Side chains at the interface of a minibinder and a polyketide cyclase family protein

The target was a protein of the polyketide cyclase / dehydrase and lipid transport family from Actinomycetota, or possibly one domain of it: MPTVDLVDETYVVVERTRIAAVVADPQRWRAWWPGLDLAIFMDRGLDGIRWSVTGDLVGSCELWLEAHGDGVLVHYYLRADPTAPGSRSTARTLPDSSRGRREVDRLRRRQAMAWKRVIWALKDEMEGDRPPGESR

The starting design was an 86-residue minibinder: GDYEKIFLLAAELARKYKAELRSIVQADPGIDIEELVEGHKEKFFNDLREALEENGAGGISDETVQKFTDDNMEFIEFELEEEANQ

Structure prediction before any mutation:
């Protein structure tokens, strides 16, 4: 059972081909997930990518791009554990205690908010010629 | 369909709320940000419900509207806390 088990959905008014090209760009991954190494596990083209994750976390990450109306519903999944000191691939076991649970909650919140910052910035970038929240 | 409307309307509302709450925090840097944000959740919920009804998406459940309210207001709180610590 992963320590971080995040799910997010964000709607971006953009052609799917355009956002799929952005998602596939490894230079973006370094900016979006600092401290993580992402290796493609499954490339689904316009439907998105699933990665294996090592680094500060070990596990899996996925972006699923669902065409929806005039845009794309971007589904985000991060299922990972923090790594042990000195390792980029060995999962660390957090204590089953109130302190450990607080550490887990803090990690989950930080990962969730980090993604929100990334995906909202991407949304703004992709929708640059229309007001946020406008739909067709 | 109706489902993308809640994403669009909640995002627009969240930007409005973030701007308003940021102004309040800037005017009173010692304010309890968590309490401030919590105090605006009910109004955010009601504003989102109203926007959905006005846009033909009034059938979206209260549970879903509450989820979007909580998620967006939590992100706003996080951003305001980060800004206050810088």
């Amino acid at each position: 059972m992963p320590t971080v088990d995040l799910v997010d959905e964000t709607y971006v008014v953009v052609e799917r081909t355009r956002i799929a090209a952005v998602v596939a760009d490894p230079q973006r991954w370094r900016a979006w997930w600092p401290g993580l190494d992402l290796a493609i596990f499954m490339d689904r083209g316009l439907d998105g990518i699933r990665w294996s994750v090592t680094g500060d976390l070990v596990g899996s990450c996925e972006l699923w791009l669902e065409a929806h109306g005039d845009g794309v519903l971007v589904h985000y999944y991060l299922r990972a554990d923090p790594t042990a000191p000195g390792s980029r691939s060995t999962a660390r076991t957090l204590p089953d205690s109130s302190r450990g649970r607080r550490e887990v909650d803090r990690l989950r919140r930080r990962q969730a908010m980090a993604w929100k910052r990334v995906i909202w910035a991407l949304k703004d970038e992709m929708e640059g010629d229309r007001p946020p929240g406008e739909s067709r | 369909g109706d489902y993308e409307k809640i994403f669009l309307l909640a995002a627009e509302l969240a930007r409005k709320y973030k701007a308003e709450l940021r102004s309040i925090v800037q005017a009173d840097p010692g304010i309890d940000i968590e309490e401030l944000v919590e105090g605006h959740k009910e109004k955010f919920f009601n504003d989102l419900r109203e926007a959905l009804e006005e846009n033909g998406a009034g059938g979206i459940s209260d549970e879903t509207v509450q989820k979007f309210t909580d998620d967006n207001m939590e992100f706003i709180e996080f951003e305001l806390e980060e800004e206050a610590n810088q």

The site had two parts. In the starting model, the binder's first helix lay against target strands carrying Glu9, Tyr11, His68 and Leu73, and reached across to the target's Trp120 and Asp124. Its third helix met a helical surface where the target's Met113 sat among the positively charged Arg109, Arg110, Lys116 and Arg117. All structures were computer models, and all effects on binding were predicted from them rather than measured.

In round one, binding was evaluated for N72T+E79K in the third helix, and the pair was predicted to hurt it. Binder Asn72 had only grazed target Trp120, while binder Glu79 had formed a salt bridge with target Arg117. The variant could not be placed reliably. A lysine facing an arginine may have been repelled, but the effects of the two mutations could not be separated.

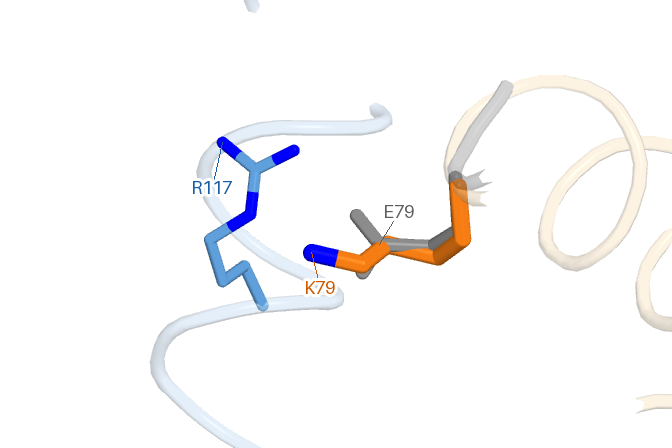
E79K is laid onto the earlier design's pose beside target Arg117, with the old side chain gray, the new one orange and the target blue. Each close-up shows one of several predicted models, with close polar atoms joined by dashes; a bond that most other predictions lack is treated as absent in the text.

In round two, the prediction was that with E4D the binder would bind worse. Glu4, in its first helix, had rested against target Tyr11 and His68 and hydrogen bonded to the histidine. Aspartate gave no dependable model of the complex. It keeps the charge but is one carbon shorter, so lost reach was a plausible cause.

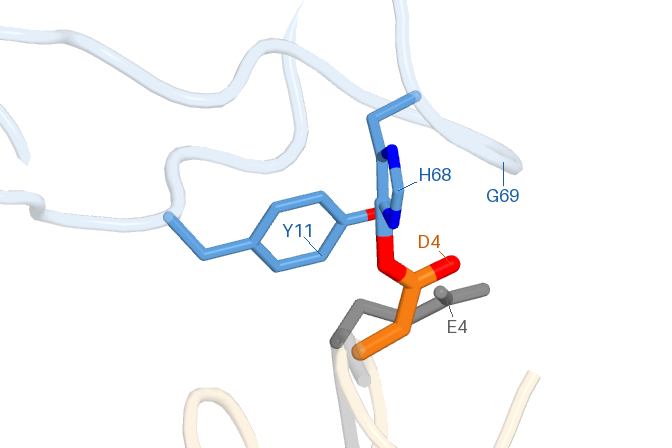
E4D is shown with target Tyr11, His68 and Gly69.

Round three scored the F78E variant, and the computed verdict was strongly detrimental. Phe78, in the binder's third helix, had lain against target Arg109 and Met113, and without it the binding position became uncertain. A carboxylate was probably a poor cover for the nonpolar methionine, even with arginines nearby.

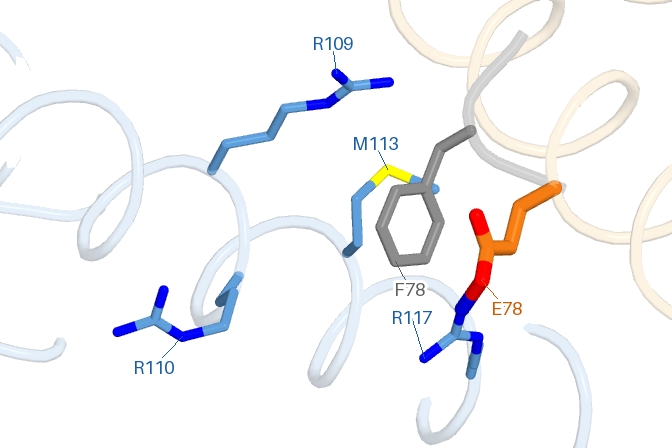
F78E is shown with target Arg109, Arg110, Met113 and Arg117.

In round four, against the still unchanged starting design, Y3K+E4R was predicted to win on binding by a wide margin. Binder Tyr3 had hydrogen bonded to target Glu9 and touched His68 and Leu73, whereas lysine formed a salt bridge with Glu9. Binder Arg4 gave up the glutamate's contact with target His68 but stayed against Tyr11, hydrogen bonded to it and paired with Asp70. Matching two target acids apparently outweighed a new close approach of binder Arg15 to the similarly charged target Lys123. Both mutations were carried forward.

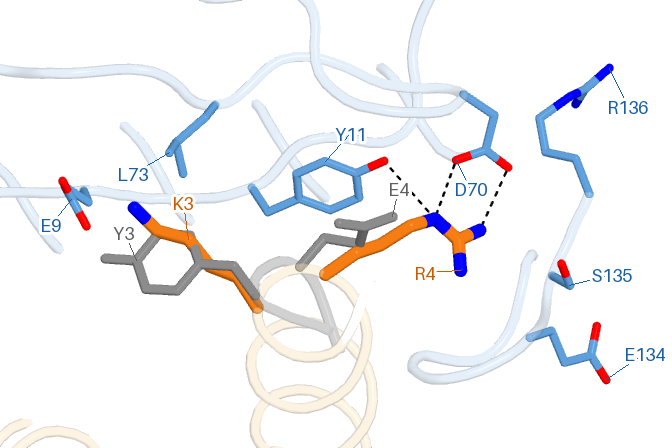
Y3K+E4R is shown with target Glu9, Tyr11, Asp70 and Leu73.

Round five evaluated the reversal R4E, which hurt predicted binding. Glutamate still touched target Tyr11 and regained His68, but the hydrogen bond to Tyr11 and the bridge to Asp70 disappeared, as did a distant bridge from binder Glu81 to target Arg109. Because binder Lys3 stayed in place, this suggested that the arginine contributed in its own right.

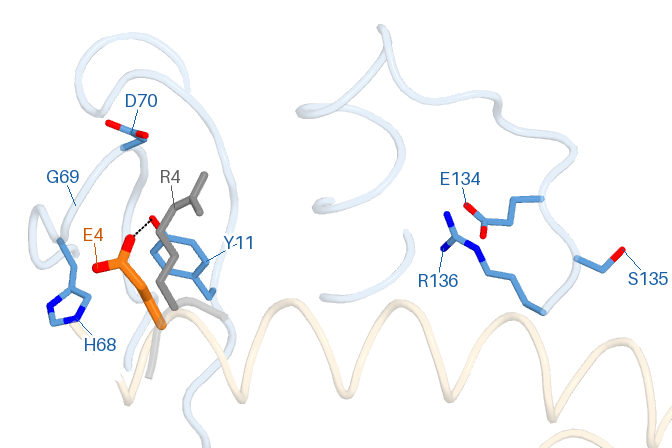
R4E is shown with target Tyr11, His68 and Asp70.

With E12A, in round six, the binder was expected to bind about equally well. Its first-helix Glu12 had touched target Pro132. Alanine made no lasting contact, and binder Arg15 also left that proline, so these loop contacts seemed to be worth little. The mutation was not kept.

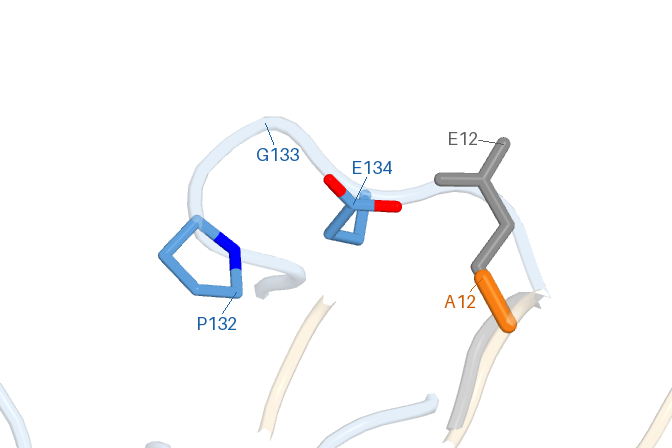
E12A is shown with target Pro132, Gly133 and Glu134.

The E74F variant was scored in round seven, with a strongly detrimental prediction. Glu74, in the binder's third helix, had paired with target Arg109 while leaning on Met113. No trustworthy arrangement emerged with phenylalanine. A ring might suit methionine, but it cannot replace a salt bridge, which may explain the loss.

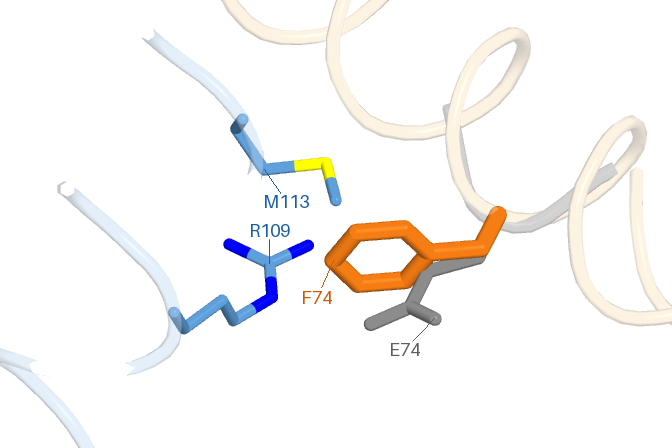
E74F is laid onto the earlier design's pose beside target Arg109 and Met113.

Against the best design so far, G1D was a predicted win in round eight. Gly1, at the binder's N-terminus, had made no consistent contact. Aspartate settled against target His68 and hydrogen bonded to it, although binder Ala14 lost touch with target Trp120. The gain probably came from giving an idle position a polar partner, and the mutation was kept.

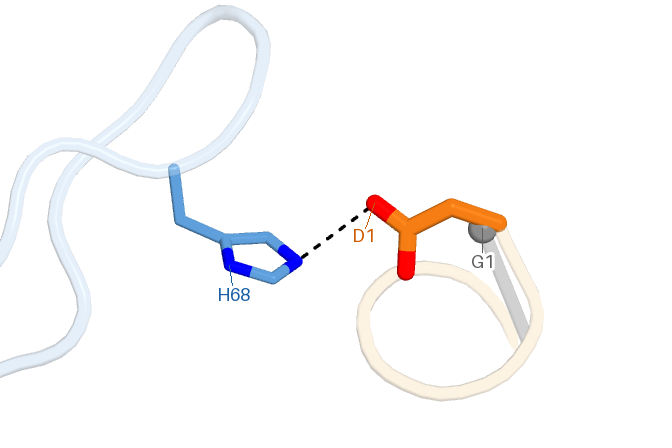
G1D is shown with target His68.

In round nine, binding was evaluated for K3R+R4E, which was predicted to hurt it greatly. Binder Lys3 by then only brushed target Glu9, His68 and Leu73, whereas arginine bridged to target Glu66 and hydrogen bonded to His68. Binder Glu4 held on to target Tyr11 but lost the arginine's bridge to Asp70, and binder Ala14 regained target Trp120. The new contacts evidently did not compensate, though this round alone could not divide the blame.

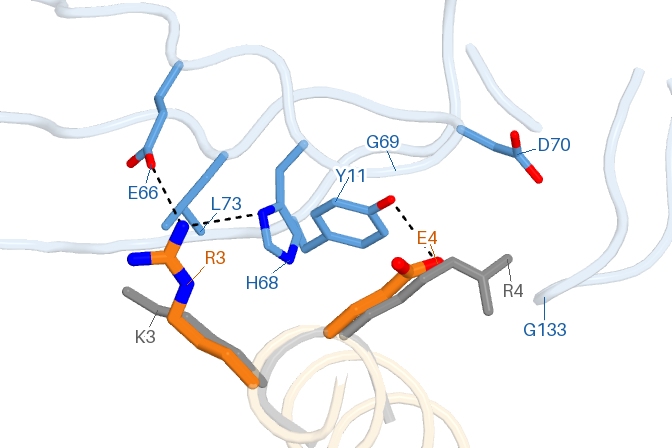
K3R+R4E is shown with target Tyr11, Glu66, His68 and Asp70.

Round ten predicted that with F75I the binder would bind far worse. Its third-helix Phe75 had lain across target Lys116, Arg117 and Trp120, and isoleucine exchanged the Arg117 contact for Met113. Binder Ala11, Glu74 and Glu79 also lost their respective contacts with target Trp120, Met113 and Arg117. The broad, flat ring seemed to seat this region in a way that a smaller, branched side chain could not.

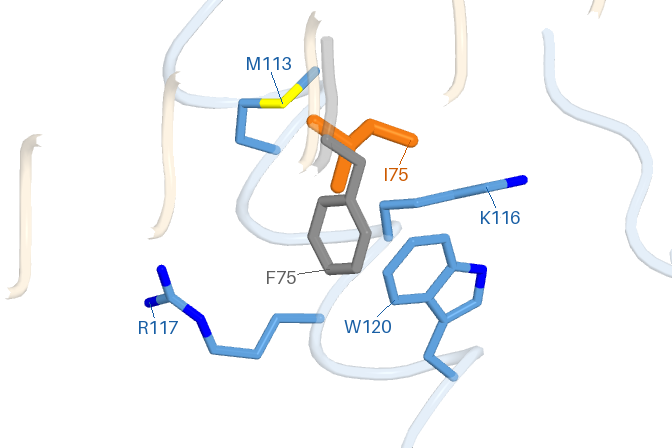
F75I is shown with target Met113, Lys116, Arg117 and Trp120.

Round eleven scored R4E alone, now with binder Asp1 present, and the computed verdict was detrimental. Glutamate preserved both the packing and the hydrogen bond with target Tyr11, but put a negative charge close to Asp70. That pointed to charge pairing as the arginine's main advantage.

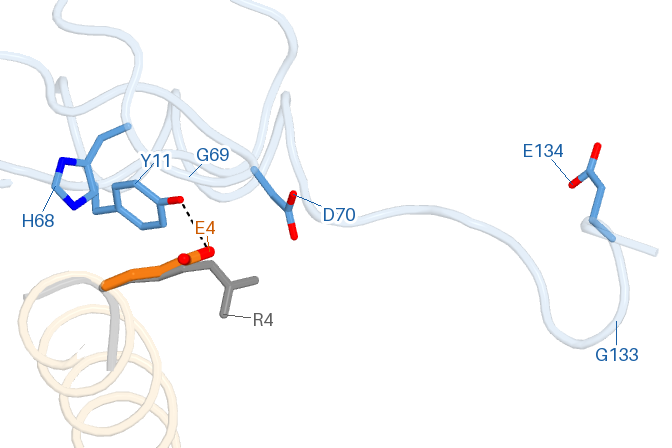
R4E is shown with target Tyr11, His68, Gly69 and Asp70.

In round twelve, E12A was predicted to tie with the best design so far. Shortening binder Glu12 again removed its contact with target Pro132 at no apparent cost. The glutamate stayed.

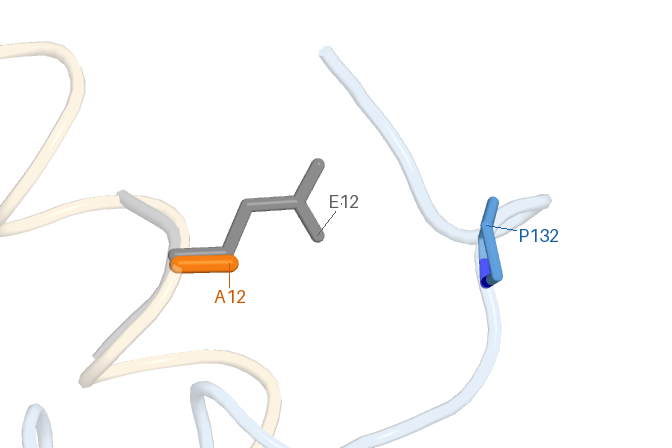
E12A is shown with target Pro132.

Round thirteen evaluated F7N, which severely hurt modelled binding. Phe7, in the binder's first helix, had spanned target Glu9, Tyr11 and Leu73, while asparagine reached only Tyr11. Elsewhere, binder Arg4 gained a hydrogen bond to the backbone of target Gly133, binder Ala14 met target Trp120, and binder Arg15 moved clear of target Lys123. Presumably none of this made up for leaving the strand surface poorly covered by a small polar amide.

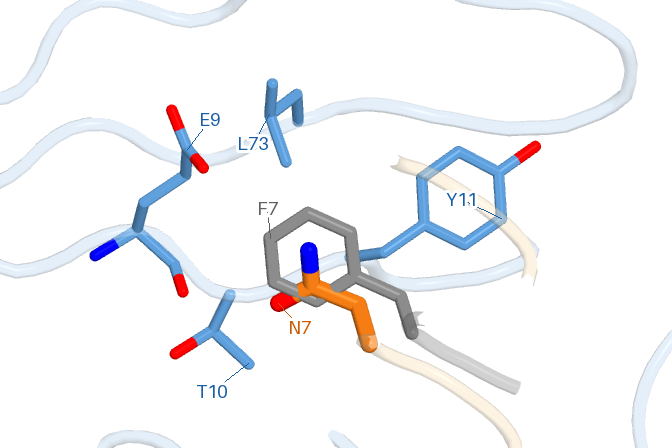
F7N is shown with target Glu9, Thr10, Tyr11 and Leu73.

With E82W, in round fourteen, the binder was expected to bind worse. Glu82, late in its third helix, had paired with target Arg110 at the start and by now paired with Arg117. Tryptophan lay against Arg117, and binder Ala14 picked up target Trp120, but packing appeared to be a poor exchange for the complementary charge.

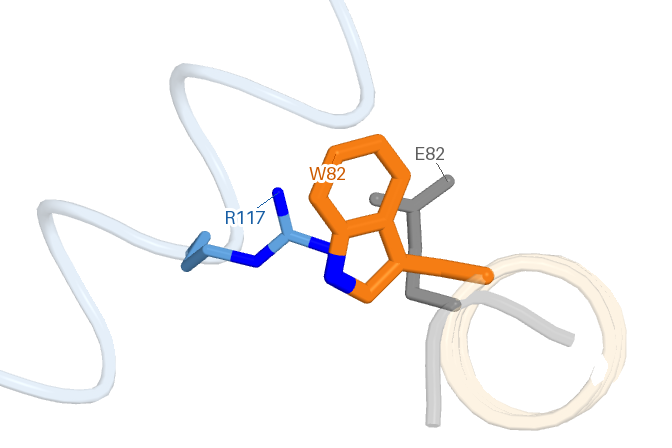
E82W is shown with target Arg117.

Round fifteen scored the E79L variant, and the predicted verdict was beneficial. Binder Glu79 had bridged to target Arg117, whereas leucine only skimmed Arg117 and Trp120. Binder Arg15 gained a hydrogen bond to the backbone of target Trp120 and drew away from Lys123, while binder Ala11 lost contact with that tryptophan. Leucine's own contacts did not explain the gain. The bridge may have been dispensable because binder Glu82 served the same arginine. The mutation was carried forward.

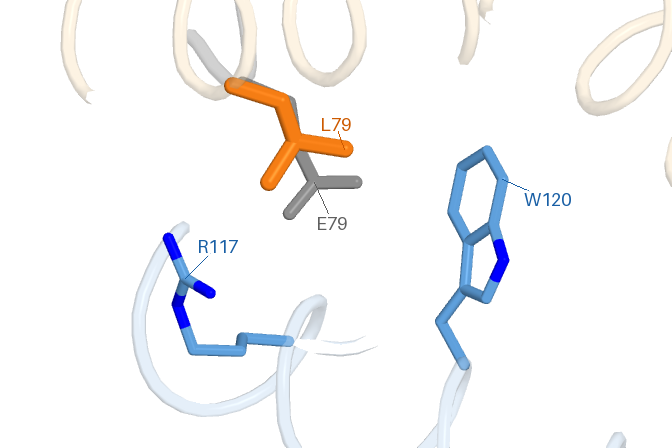
E79L is shown with target Arg117 and Trp120.

Against this new best design, R22V was a predicted tie in round sixteen. Arg22, in the binder's first helix, had made only glancing contact with target Gly133, Glu134 and Arg136, and valine made none that persisted. There was probably little to lose, and the arginine remained.

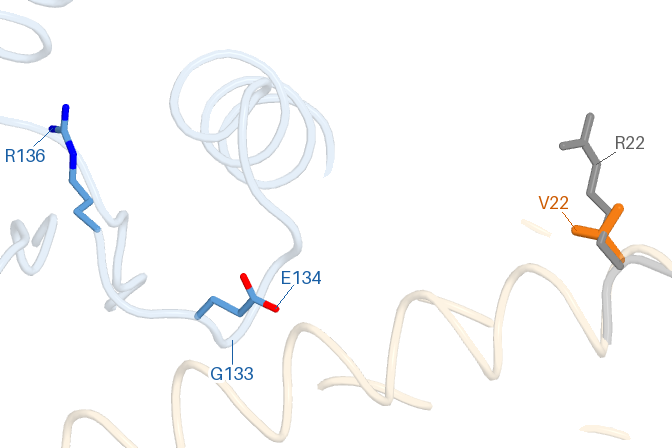
R22V is shown with target Gly133, Glu134 and Arg136.

Round seventeen evaluated E81D, which neither helped nor hurt predicted binding. The binder's third-helix Glu81 had scarcely reached target Arg109, and the shorter aspartate had no regular partner. The position seemed peripheral, and the mutation was not adopted.

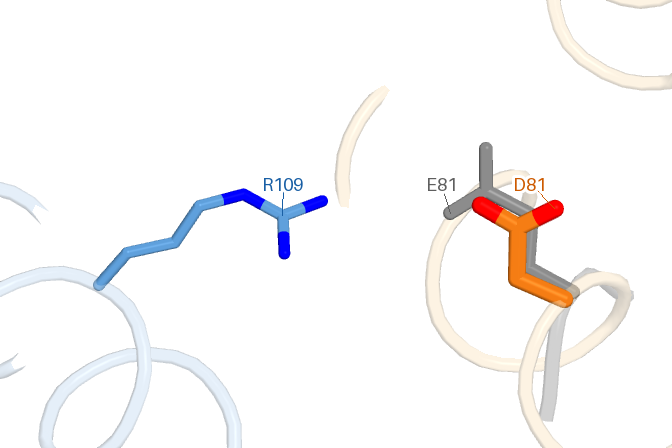
E81D is shown with target Arg109.

With F78Y, in round eighteen, the binder was predicted to bind about equally well. Both rings rested on target Met113. Taken with F78E, this suggested that the position needed nonpolar ring surface but could tolerate a hydroxyl. Phenylalanine was retained.

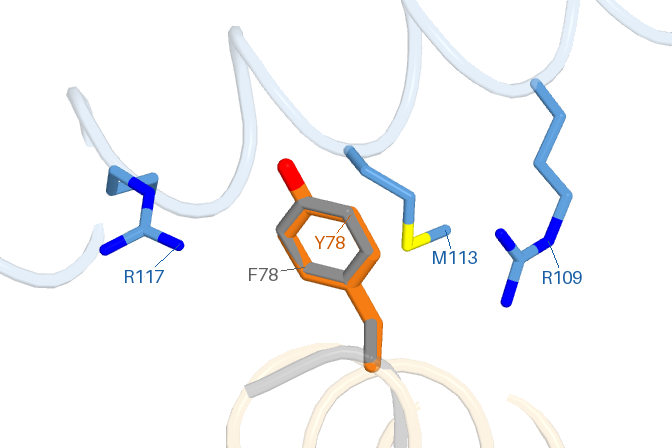
F78Y is shown with target Arg109, Met113 and Arg117.

The best design overall carried G1D+Y3K+E4R+E79L, had a confidently modelled interface, and was predicted to bind far better than the start: DDKRKIFLLAAELARKYKAELRSIVQADPGIDIEELVEGHKEKFFNDLREALEENGAGGISDETVQKFTDDNMEFIEFLLEEEANQ

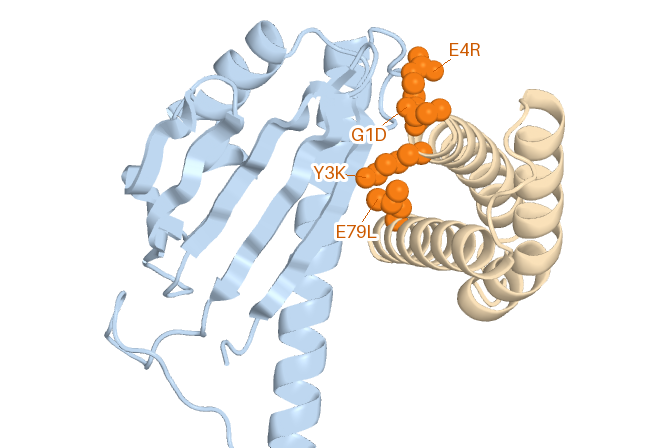
The whole final complex is shown with the target pale blue, the binder pale orange and the side chains that differ from the start as orange spheres.

For this target, the predictions favored aromatic rings at three binder positions: Phe7 over target Tyr11 and Leu73, Phe75 against target Lys116, Arg117 and Trp120, and phenylalanine or tyrosine at position 78 on target Met113. Around them, they favored matched polar partners, with binder Asp1 at target His68, binder Arg4 at target Tyr11 and Asp70, and binder Glu74 and Glu82 at target Arg109 and Arg117, respectively. Leucine was preferred to glutamate at binder position 79, so not every salt bridge was worth keeping. Binder Lys3 was favored only as part of a pair, and the bridge from binder Arg15 to target Asp124 was never tested.

The predictions argued against replacing the rings with smaller or charged side chains, placing an acid at binder position 4, or trading the acids at 74 and 82 for bulky aromatics. Binder positions 12, 22 and 81, at the rim of the interface, tolerated the substitutions tried with little predicted effect.